The target is SsrA-binding protein from Synechococcus sp., with this sequence: MAVDPNVKTLVDNRRARFEYDILETYEAGIQLTGTEVKSIRAGKANLQDAFALFRDGEAWLHNLHISPHDTASKVFNHDPTRRRKLLLHRREIDRLRGLVEQKGLTVVPLKLVLNRGWIKAHLGVARGKKLHDKRQAIKERQTQREIQRELKER

The starting binder is a nanobody: QWQLVESGGGLVQAGGSLRLSCTASGFTVSKYWMGWYRQTAGNEREWVAFIDSGGFIRYADSVKGRFTISRDNAKNTVYLQMNSLKPEDTAVYYCATPSDDRGGDLSWGQGTPVTVSS

In silico complex, binder last:
């Protein structure tokens, strides 16, 4: 468990750990409205069906559900599932787009964190697991160290 | 011009099955993320399933185990096989892919209505 006292997890994507092998991670900003920020700080968001898509030098987070803010009117509240722009360096967007388009990988949010007053998304570059591999997840925790050693040998 | 045409919707009794088709023109479906969404009156479109360019597939929890997305590259078509249909599945179903325009929008077909009677 890595603990940074300036980083607080607001929402976690527990499904991602079971559905995917996470190959790389990135931290991104998210373009949010004021009502969305309030809802996320209250933990009222769901990442489990969310994914990122990349077009024309931009990155977009789709299917992020952020519950309406309790005290805002329907007219001034946000659309719970609107797409949101992810704020990444151009080089990161280009690399992630290449991984998605050329290598057939998926980019998913792993968690939303509060980092020095700003909400950030931790993104994972993901390869899907087969169903039987999910049943092996406990057994595979011990092999995690073995995989890391194989990467070092190369 | 990238175009998507959905078909296969209709009226079906609960417990029944339908297969939706989404035929693409102007691009090759296997090179792009392809998704299905659905929309009920007065609500925003809800994601249902996707298949990415690498062939990885995801489903919304509400349809997992009942719906199957697939593609036929020879026909440039993506399918949604819907089994064990429920009245809650009643919606207009849309096929989607990332737009070739800037802004991260999805390109949509015109939709195919599905009605599941109890």
């Amino acid at each position: 468990m890595a603990v940074d006292p300036n980083v607080k997890t607001l929402v976690d994507n527990r499904r991602a750990r079971f559905e995917y092998d996470i190959l790389e991670t990135y931290e991104a900003g998210i373009q949010l409205t004021g009502t969305e920020v309030k809802s996320i700080r209250a933990g009222k968001a769901n990442l489990q069906d969310a994914f990122a898509l990349f077009r024309d030098g931009e990155a977009w987070l789709h299917n992020l559900h952020i519950s309406p803010h309790d005290t805002a009117s329907k007219v001034f509240n946000h659309d719970p599932t609107r797409r949101r722009k992810l704020l990444l360096h151009r080089r990161e967007i280009d690399r992630l787009r290449g991984l998605v388009e050329q290598k057939g990988l998926t980019v998913v949010p792993l968690k939303l964190v509060l980092n020095r007053g700003w909400i950030k998304a931790h993104l994972g570059v993901a390869r899907g697991k087969k169903l039987h591999d999910k049943r092996q997840a406990i057994k595979e925790r011990q092999t995690q160290r073995e995989i890391q050693r194989e990467l070092k040998e190369r | 011009q990238w175009q998507l045409v959905e078909s296969g919707g209709g009226l079906v009794q609960a417990g029944g099955s339908l297969r939706l088709s989404c035929t693409a023109s102007g691009f090759t479906v296997s090179k792009y993320w392809m998704g299905w969404y659905r929309q009920t009156a007065g609500n925003e479109r809800e994601w249902v399933a996707f298949i990415d360019s690498g062939g990885f597939i995801r489903y919304a929890d509400s349809v997992k185990g009942r719906f199957t997305i697939s593609r036929d590259n020879a026909k440039n078509t993506v399918y949604l096989q819907m089994n064990s249909l429920k009245p809650e599945d009643t919606a207009v179903y849309y096929c989607a892919t990332p737009s070739d325009d800037r802004g991260g929008d999805l390109s949509w077909g015109q939709g195919t209505p599905v009605t599941v009677s109890s």

The site spans target strands carrying Phe51, Leu53, Arg55, His62 and Thr106, bordered by loop residues such as Asp49, Asp56 and Arg83 and helical residues such as Arg15, Glu19 and Val100. Numbering is sequential along each chain, with no antibody scheme. Every structure and binding outcome here comes from computation rather than experiment. Each step is compared with the baseline, the best design so far, and mutations are always in the binder.

What happens with Arg58Lys + Pro98Leu + Gly103Thr? The design is predicted to bind far better and becomes the baseline. In CDR2, Lys58 keeps a hydrogen bond to target Tyr20, giving up arginine's salt bridge with Asp49 but also its closeness to the like-charged Arg15. In CDR3, Leu98 rests against target Leu53 and Arg55 as proline did, and adds a backbone hydrogen bond to Arg55, plausibly because leucine has the amide hydrogen that proline lacks. The backbone bond from position 103 moves from target Trp60 to Arg83. This step cannot divide the credit among the mutations.

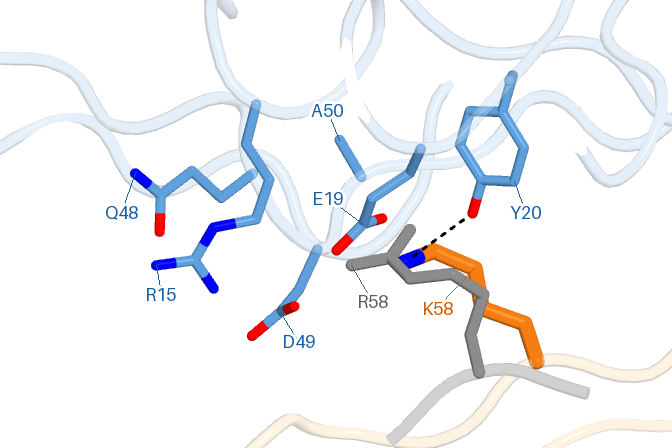
Arg58Lys, with the old side chain in gray, the new one in orange, and target Arg15, Glu19, Tyr20, Gln48 and Asp49 in blue. These views use one predicted model apiece and draw its polar contacts as dashes; the text follows the consensus of the predictions, so the two can differ.

What does adding a hydroxyl through Phe50Tyr do? It gives what is expected to be a stronger binder, and the mutation is kept. The CDR2 ring still lies against target Phe51 and now also hydrogen-bonds to Thr106, as does binder Asp52. Tyrosine seems to suit a spot where an aromatic surface adjoins a polar partner.

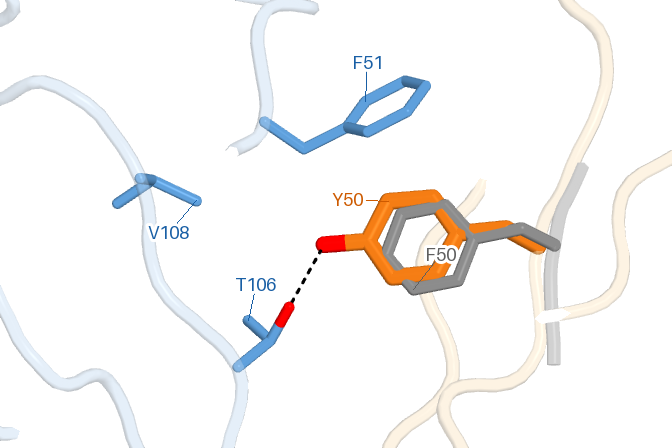
Phe50Tyr beside target Phe51, Thr106 and Val108.

How does Ser53Tyr + Lys58Tyr + Asp100Trp fare? It is predicted to bind far worse, so the baseline stands. Beforehand, Ser53 only grazes target Val100 and Glu101, Lys58 meets target Tyr20 and the Gln48 backbone, and Asp100 forms a salt bridge with target Arg55. The variant cannot be placed reliably on the target. Added bulk or the missing charge could be responsible.

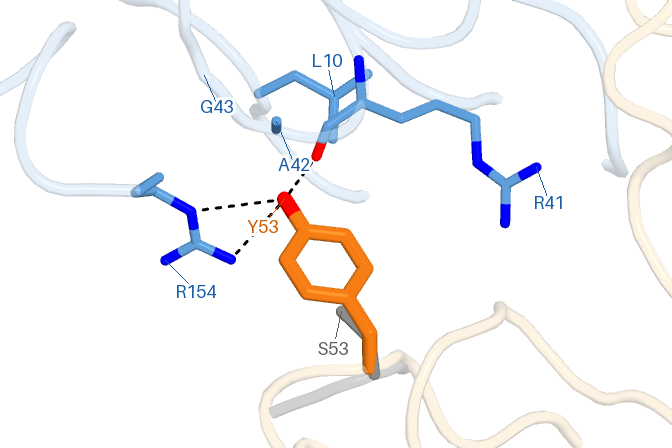
Ser53Tyr, with the old binder overlaid on the new pose, near target Leu10, Arg41, Ala42, Gly43 and Arg154.

How does a small polar side chain compare in Leu98Thr? The result is expected to be a weaker binder, and leucine stays. Thr98 still touches target Leu53, and it hydrogen-bonds to Arg55, but leucine's packing against that arginine is gone. This suggests that nonpolar coverage matters more here than an extra polar bond.

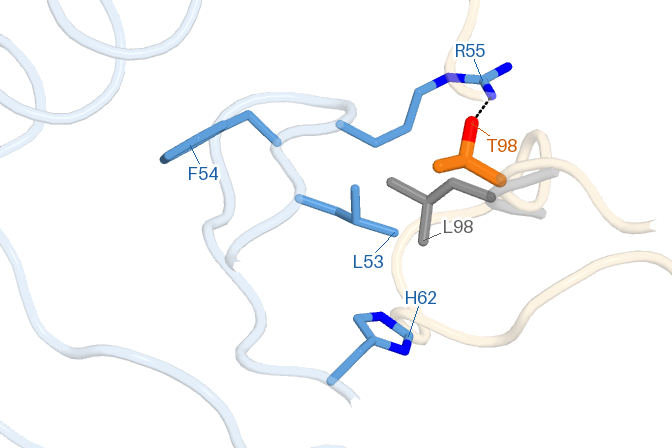
Leu98Thr with target Leu53, Phe54, Arg55 and His62.

What if CDR3 gains a side chain through Gly104Gln? The design is predicted to bind much worse and is set aside. Binder Gly104 makes a backbone hydrogen bond to target His62, whereas the glutamine variant has no dependable modelled position. The loop may need glycine's small size or flexibility to lie against this strand.

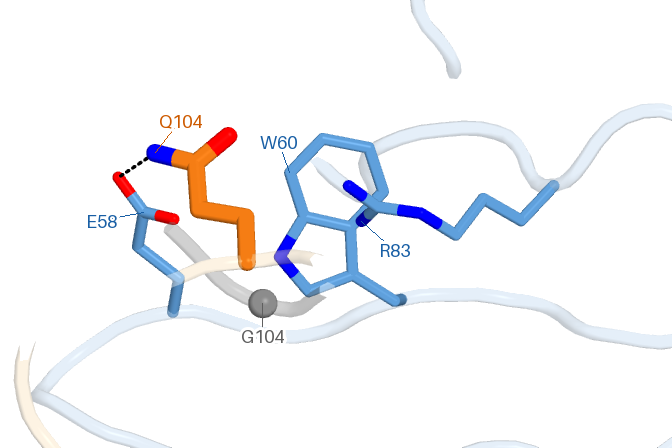
Gly104Gln, with the old binder superimposed on the new pose, near target Glu58, Trp60 and Arg83.

And one position along, what comes of Asp105Tyr? A far weaker binder is expected, so aspartate remains. Asp105 both lies against target Arg83 and pairs with its charge, while tyrosine keeps only the packing. New contacts from binder Tyr37 to target Asn63 and Pro80 apparently cannot make up for the lost salt bridge, though binder Trp47 also loses its contact with target Phe51.

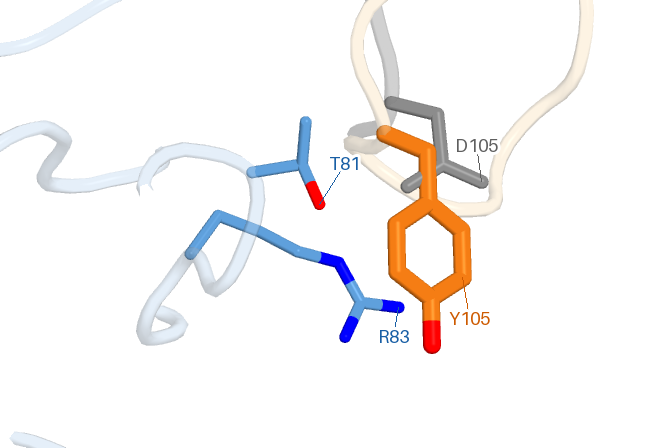
Asp105Tyr next to target Thr81 and Arg83.

What is the effect of lengthening an acid with Asp100Glu? This variant is predicted to bind far worse and is dropped. Glutamate has the same charge that Asp100 uses to pair with target Arg55, yet no trustworthy arrangement of the complex emerges. The exact reach of the side chain may matter, but there are no reliable new contacts to confirm it.

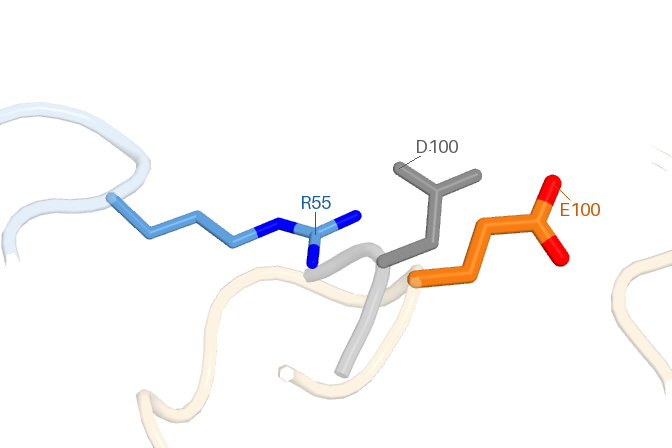
Asp100Glu and target Arg55, with the old binder laid onto the new pose.

Where does Ser53Gly + Ser99Asp + Asp100Tyr lead? It is expected to be a much weaker binder, leaving the baseline unchanged. Both serines make only light contact, Ser99 with target Arg55, while Asp100 supplies the salt bridge to that arginine. The variant's placement is again uncertain. Every replacement of Asp100 tried has ended this way, which points to that position without clearing the other mutations.

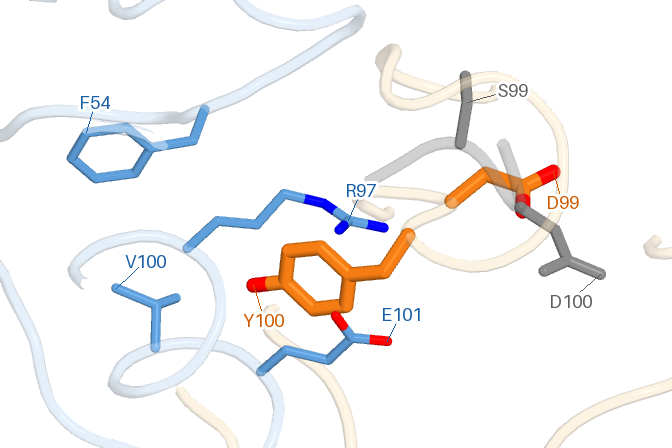
Asp100Tyr and Ser99Asp, with the old binder overlaid on the new pose, near target Phe54, Arg97, Val100 and Glu101.

What about trading an acid for an amide with Asp52Asn? The design is predicted to bind better and takes over as the baseline. Asp52 in CDR2 sits against target Val100 and hydrogen-bonds to Thr106; Asn52 bonds instead to the backbone of target Leu105. An amide can donate hydrogen bonds as well as accept them, and it is easier to bury than a charge, which may suit this partly nonpolar patch.

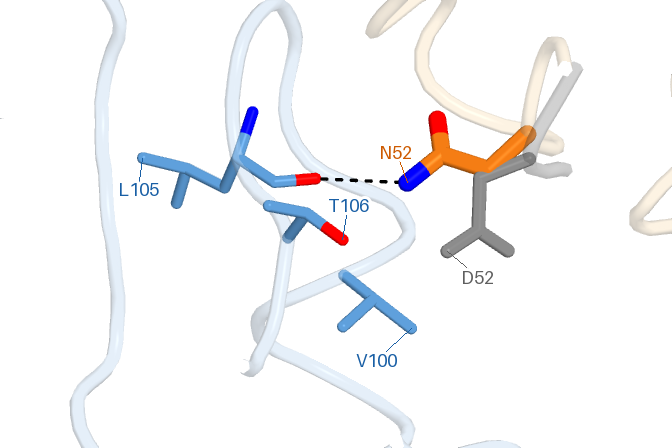
Asp52Asn among target Val100, Leu105 and Thr106.

What happens when Thr103Gly restores a starting residue? The variant is predicted to bind worse, so threonine is retained. Glycine keeps the backbone hydrogen bond to target Arg83 and adds one to Glu58, so the local contacts do not explain the result. A looser loop is one possibility, and elsewhere binder Tyr32 loses its packing against target Arg55.

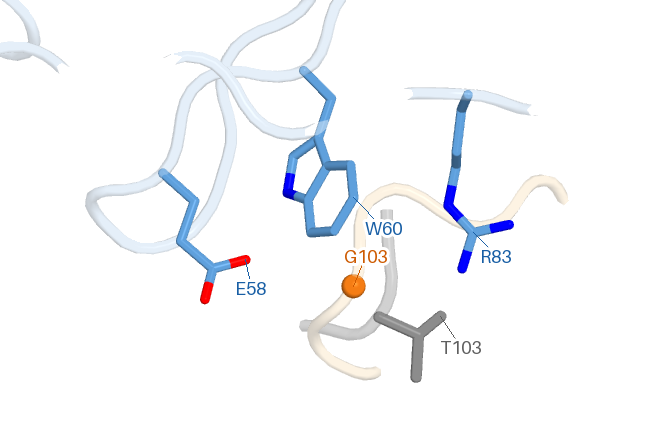
Thr103Gly with target Glu58, Trp60 and Arg83.

How does another reversal, Lys58Arg, turn out? Predicted binding is about the same, and the baseline keeps lysine. Lys58 here hydrogen-bonds to the backbone of target Gln48. Arginine does so too, while also bonding to target Tyr20 and the Ala50 backbone and leaning on Asp49. These added contacts bring no clear benefit, which suggests that the gain in the first step owes more to the CDR3 mutations.

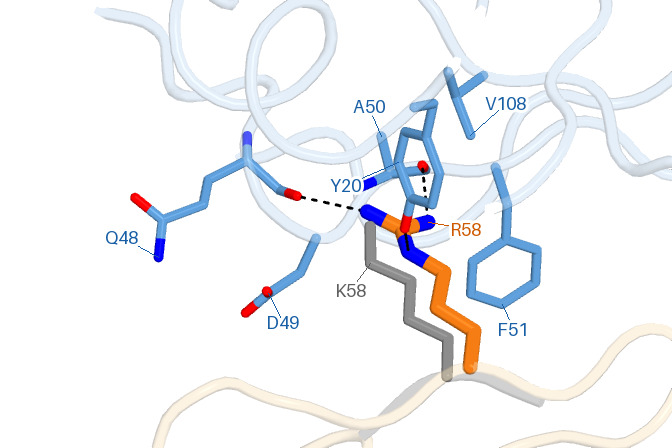
Lys58Arg near target Tyr20, Gln48, Asp49, Ala50 and Phe51.

What does a large ring do in Thr103Trp? It yields what is expected to be a weaker binder and is not carried forward. Trp103 preserves the backbone bond to target Arg83, adds one to Trp60 and presses against Glu58. Meanwhile binder Trp2, Tyr32 and Leu98 all lose their packing against target Arg55. Both replacements of Thr103 thus disturb the surroundings of Arg55, so threonine may help by shaping the loop.

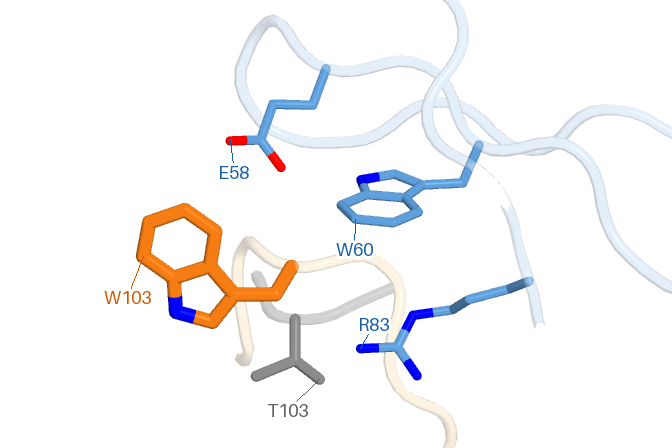
Thr103Trp beside target Glu58, Trp60 and Arg83.

How does the design respond to Tyr50Trp + Arg102His + Gly104Asp? It is predicted to bind far worse, and none of the mutations is kept. Trp50 still meets target Phe51 but lacks the hydrogen bond to Thr106. Arg102 lies against target Asp56, whereas His102 finds no lasting partner. Position 104 exchanges its backbone bond to target His62 for contact with Arg83, and brings a negative charge close to Asp56 and Glu58. Repulsion plausibly contributes, though the effects cannot be separated.

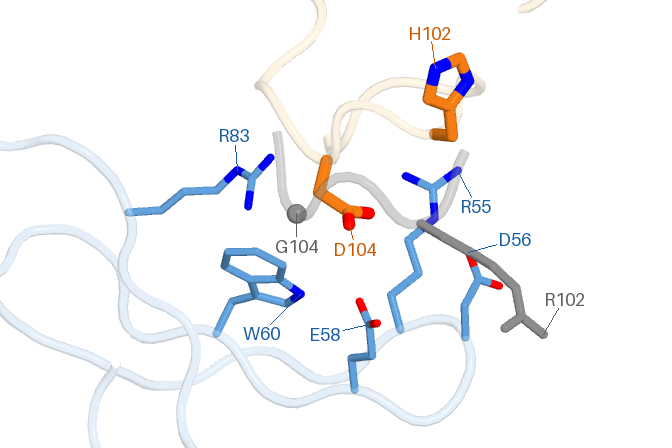
Gly104Asp and Arg102His with target Arg55, Asp56, Glu58, Trp60 and Arg83.

What follows from Tyr50Phe + Ser53Gly + Lys58Arg, all in CDR2? The variant is expected to bind about as well as the baseline, which stays in place. Phe50 keeps the contact with target Phe51 but loses the bond to Thr106. Gly53 remains as peripheral as serine, and Arg58 again reaches target Tyr20, Asp49 and Ala50. New hydrogen bonds from binder Asn52 and Gly54 to the target backbone around Val100 may offset the missing hydroxyl.

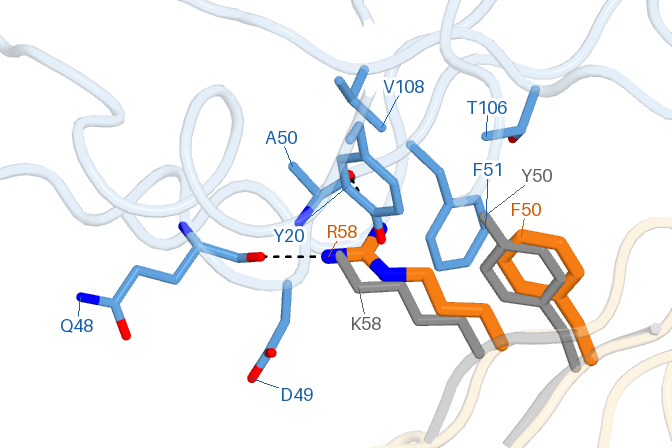
Lys58Arg and Tyr50Phe with target Tyr20, Gln48, Asp49, Ala50, Phe51 and Thr106.

What does Gly54Trp bring to the same loop? The design is predicted to bind much worse, so glycine stays. Binder Gly54 bonds backbone to backbone with the target's Gly104. Tryptophan instead bonds to the backbone of target Glu101 and spreads over Glu101, Gln102 and Lys103. Across the interface, target Arg55 loses its salt bridge with binder Asp100 and its hydrogen bond to the Leu98 backbone, as though the bulky ring shifts the whole nanobody.

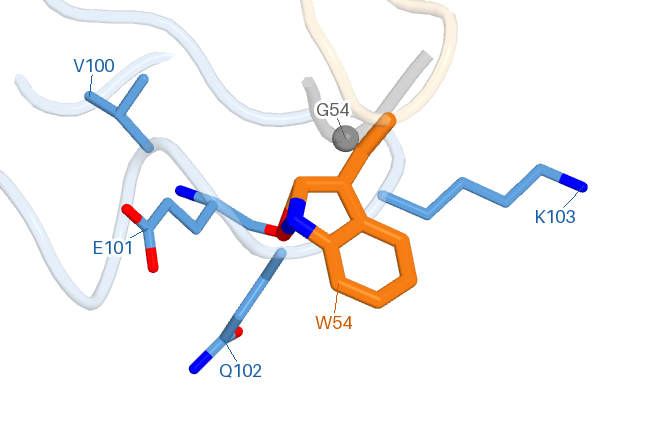
Gly54Trp against target Val100, Glu101, Gln102 and Lys103.

The best design overall carries Phe50Tyr + Asp52Asn + Arg58Lys + Pro98Leu + Gly103Thr and is predicted to bind far better than the start: QWQLVESGGGLVQAGGSLRLSCTASGFTVSKYWMGWYRQTAGNEREWVAYINSGGFIKYADSVKGRFTISRDNAKNTVYLQMNSLKPEDTAVYYCATLSDDRTGDLSWGQGTPVTVSS

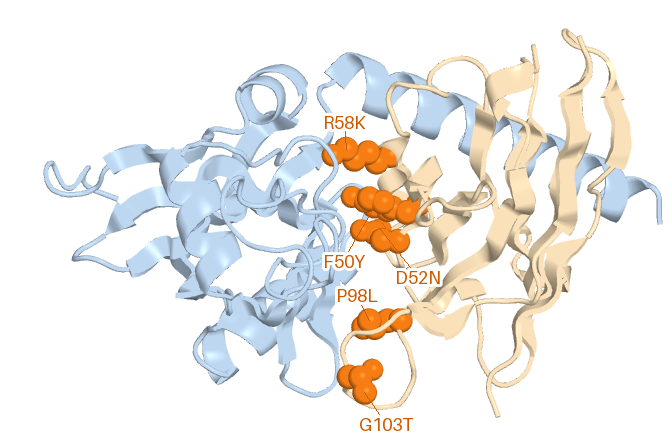
The whole final complex, with the target in pale blue, the binder in pale orange and the side chains that differ from the start as orange spheres.

For this target, the predictions favor a nonpolar centre with well-placed acids beside it. Binder Trp33, Trp47 and Tyr50 cover target Phe51, and binder Phe56 lies against target Tyr20 and Leu105, although of these only position 50 was varied. Leucine is preferred at binder position 98, over target Leu53 and Arg55. Aspartates at binder positions 100 and 105 pair with target Arg55 and Arg83, and even glutamate is a poor substitute at 100.

Elsewhere in the binder, the predictions favor neutral asparagine at 52, threonine at 103 and either lysine or arginine at 58. Tyrosine is preferred at 50, though phenylalanine holds level in one combination. They argue against removing either aspartate, loosening the packing around target Arg55, or replacing the binder's glycines at 54 and 104 with larger residues, even when the new side chain makes contacts of its own.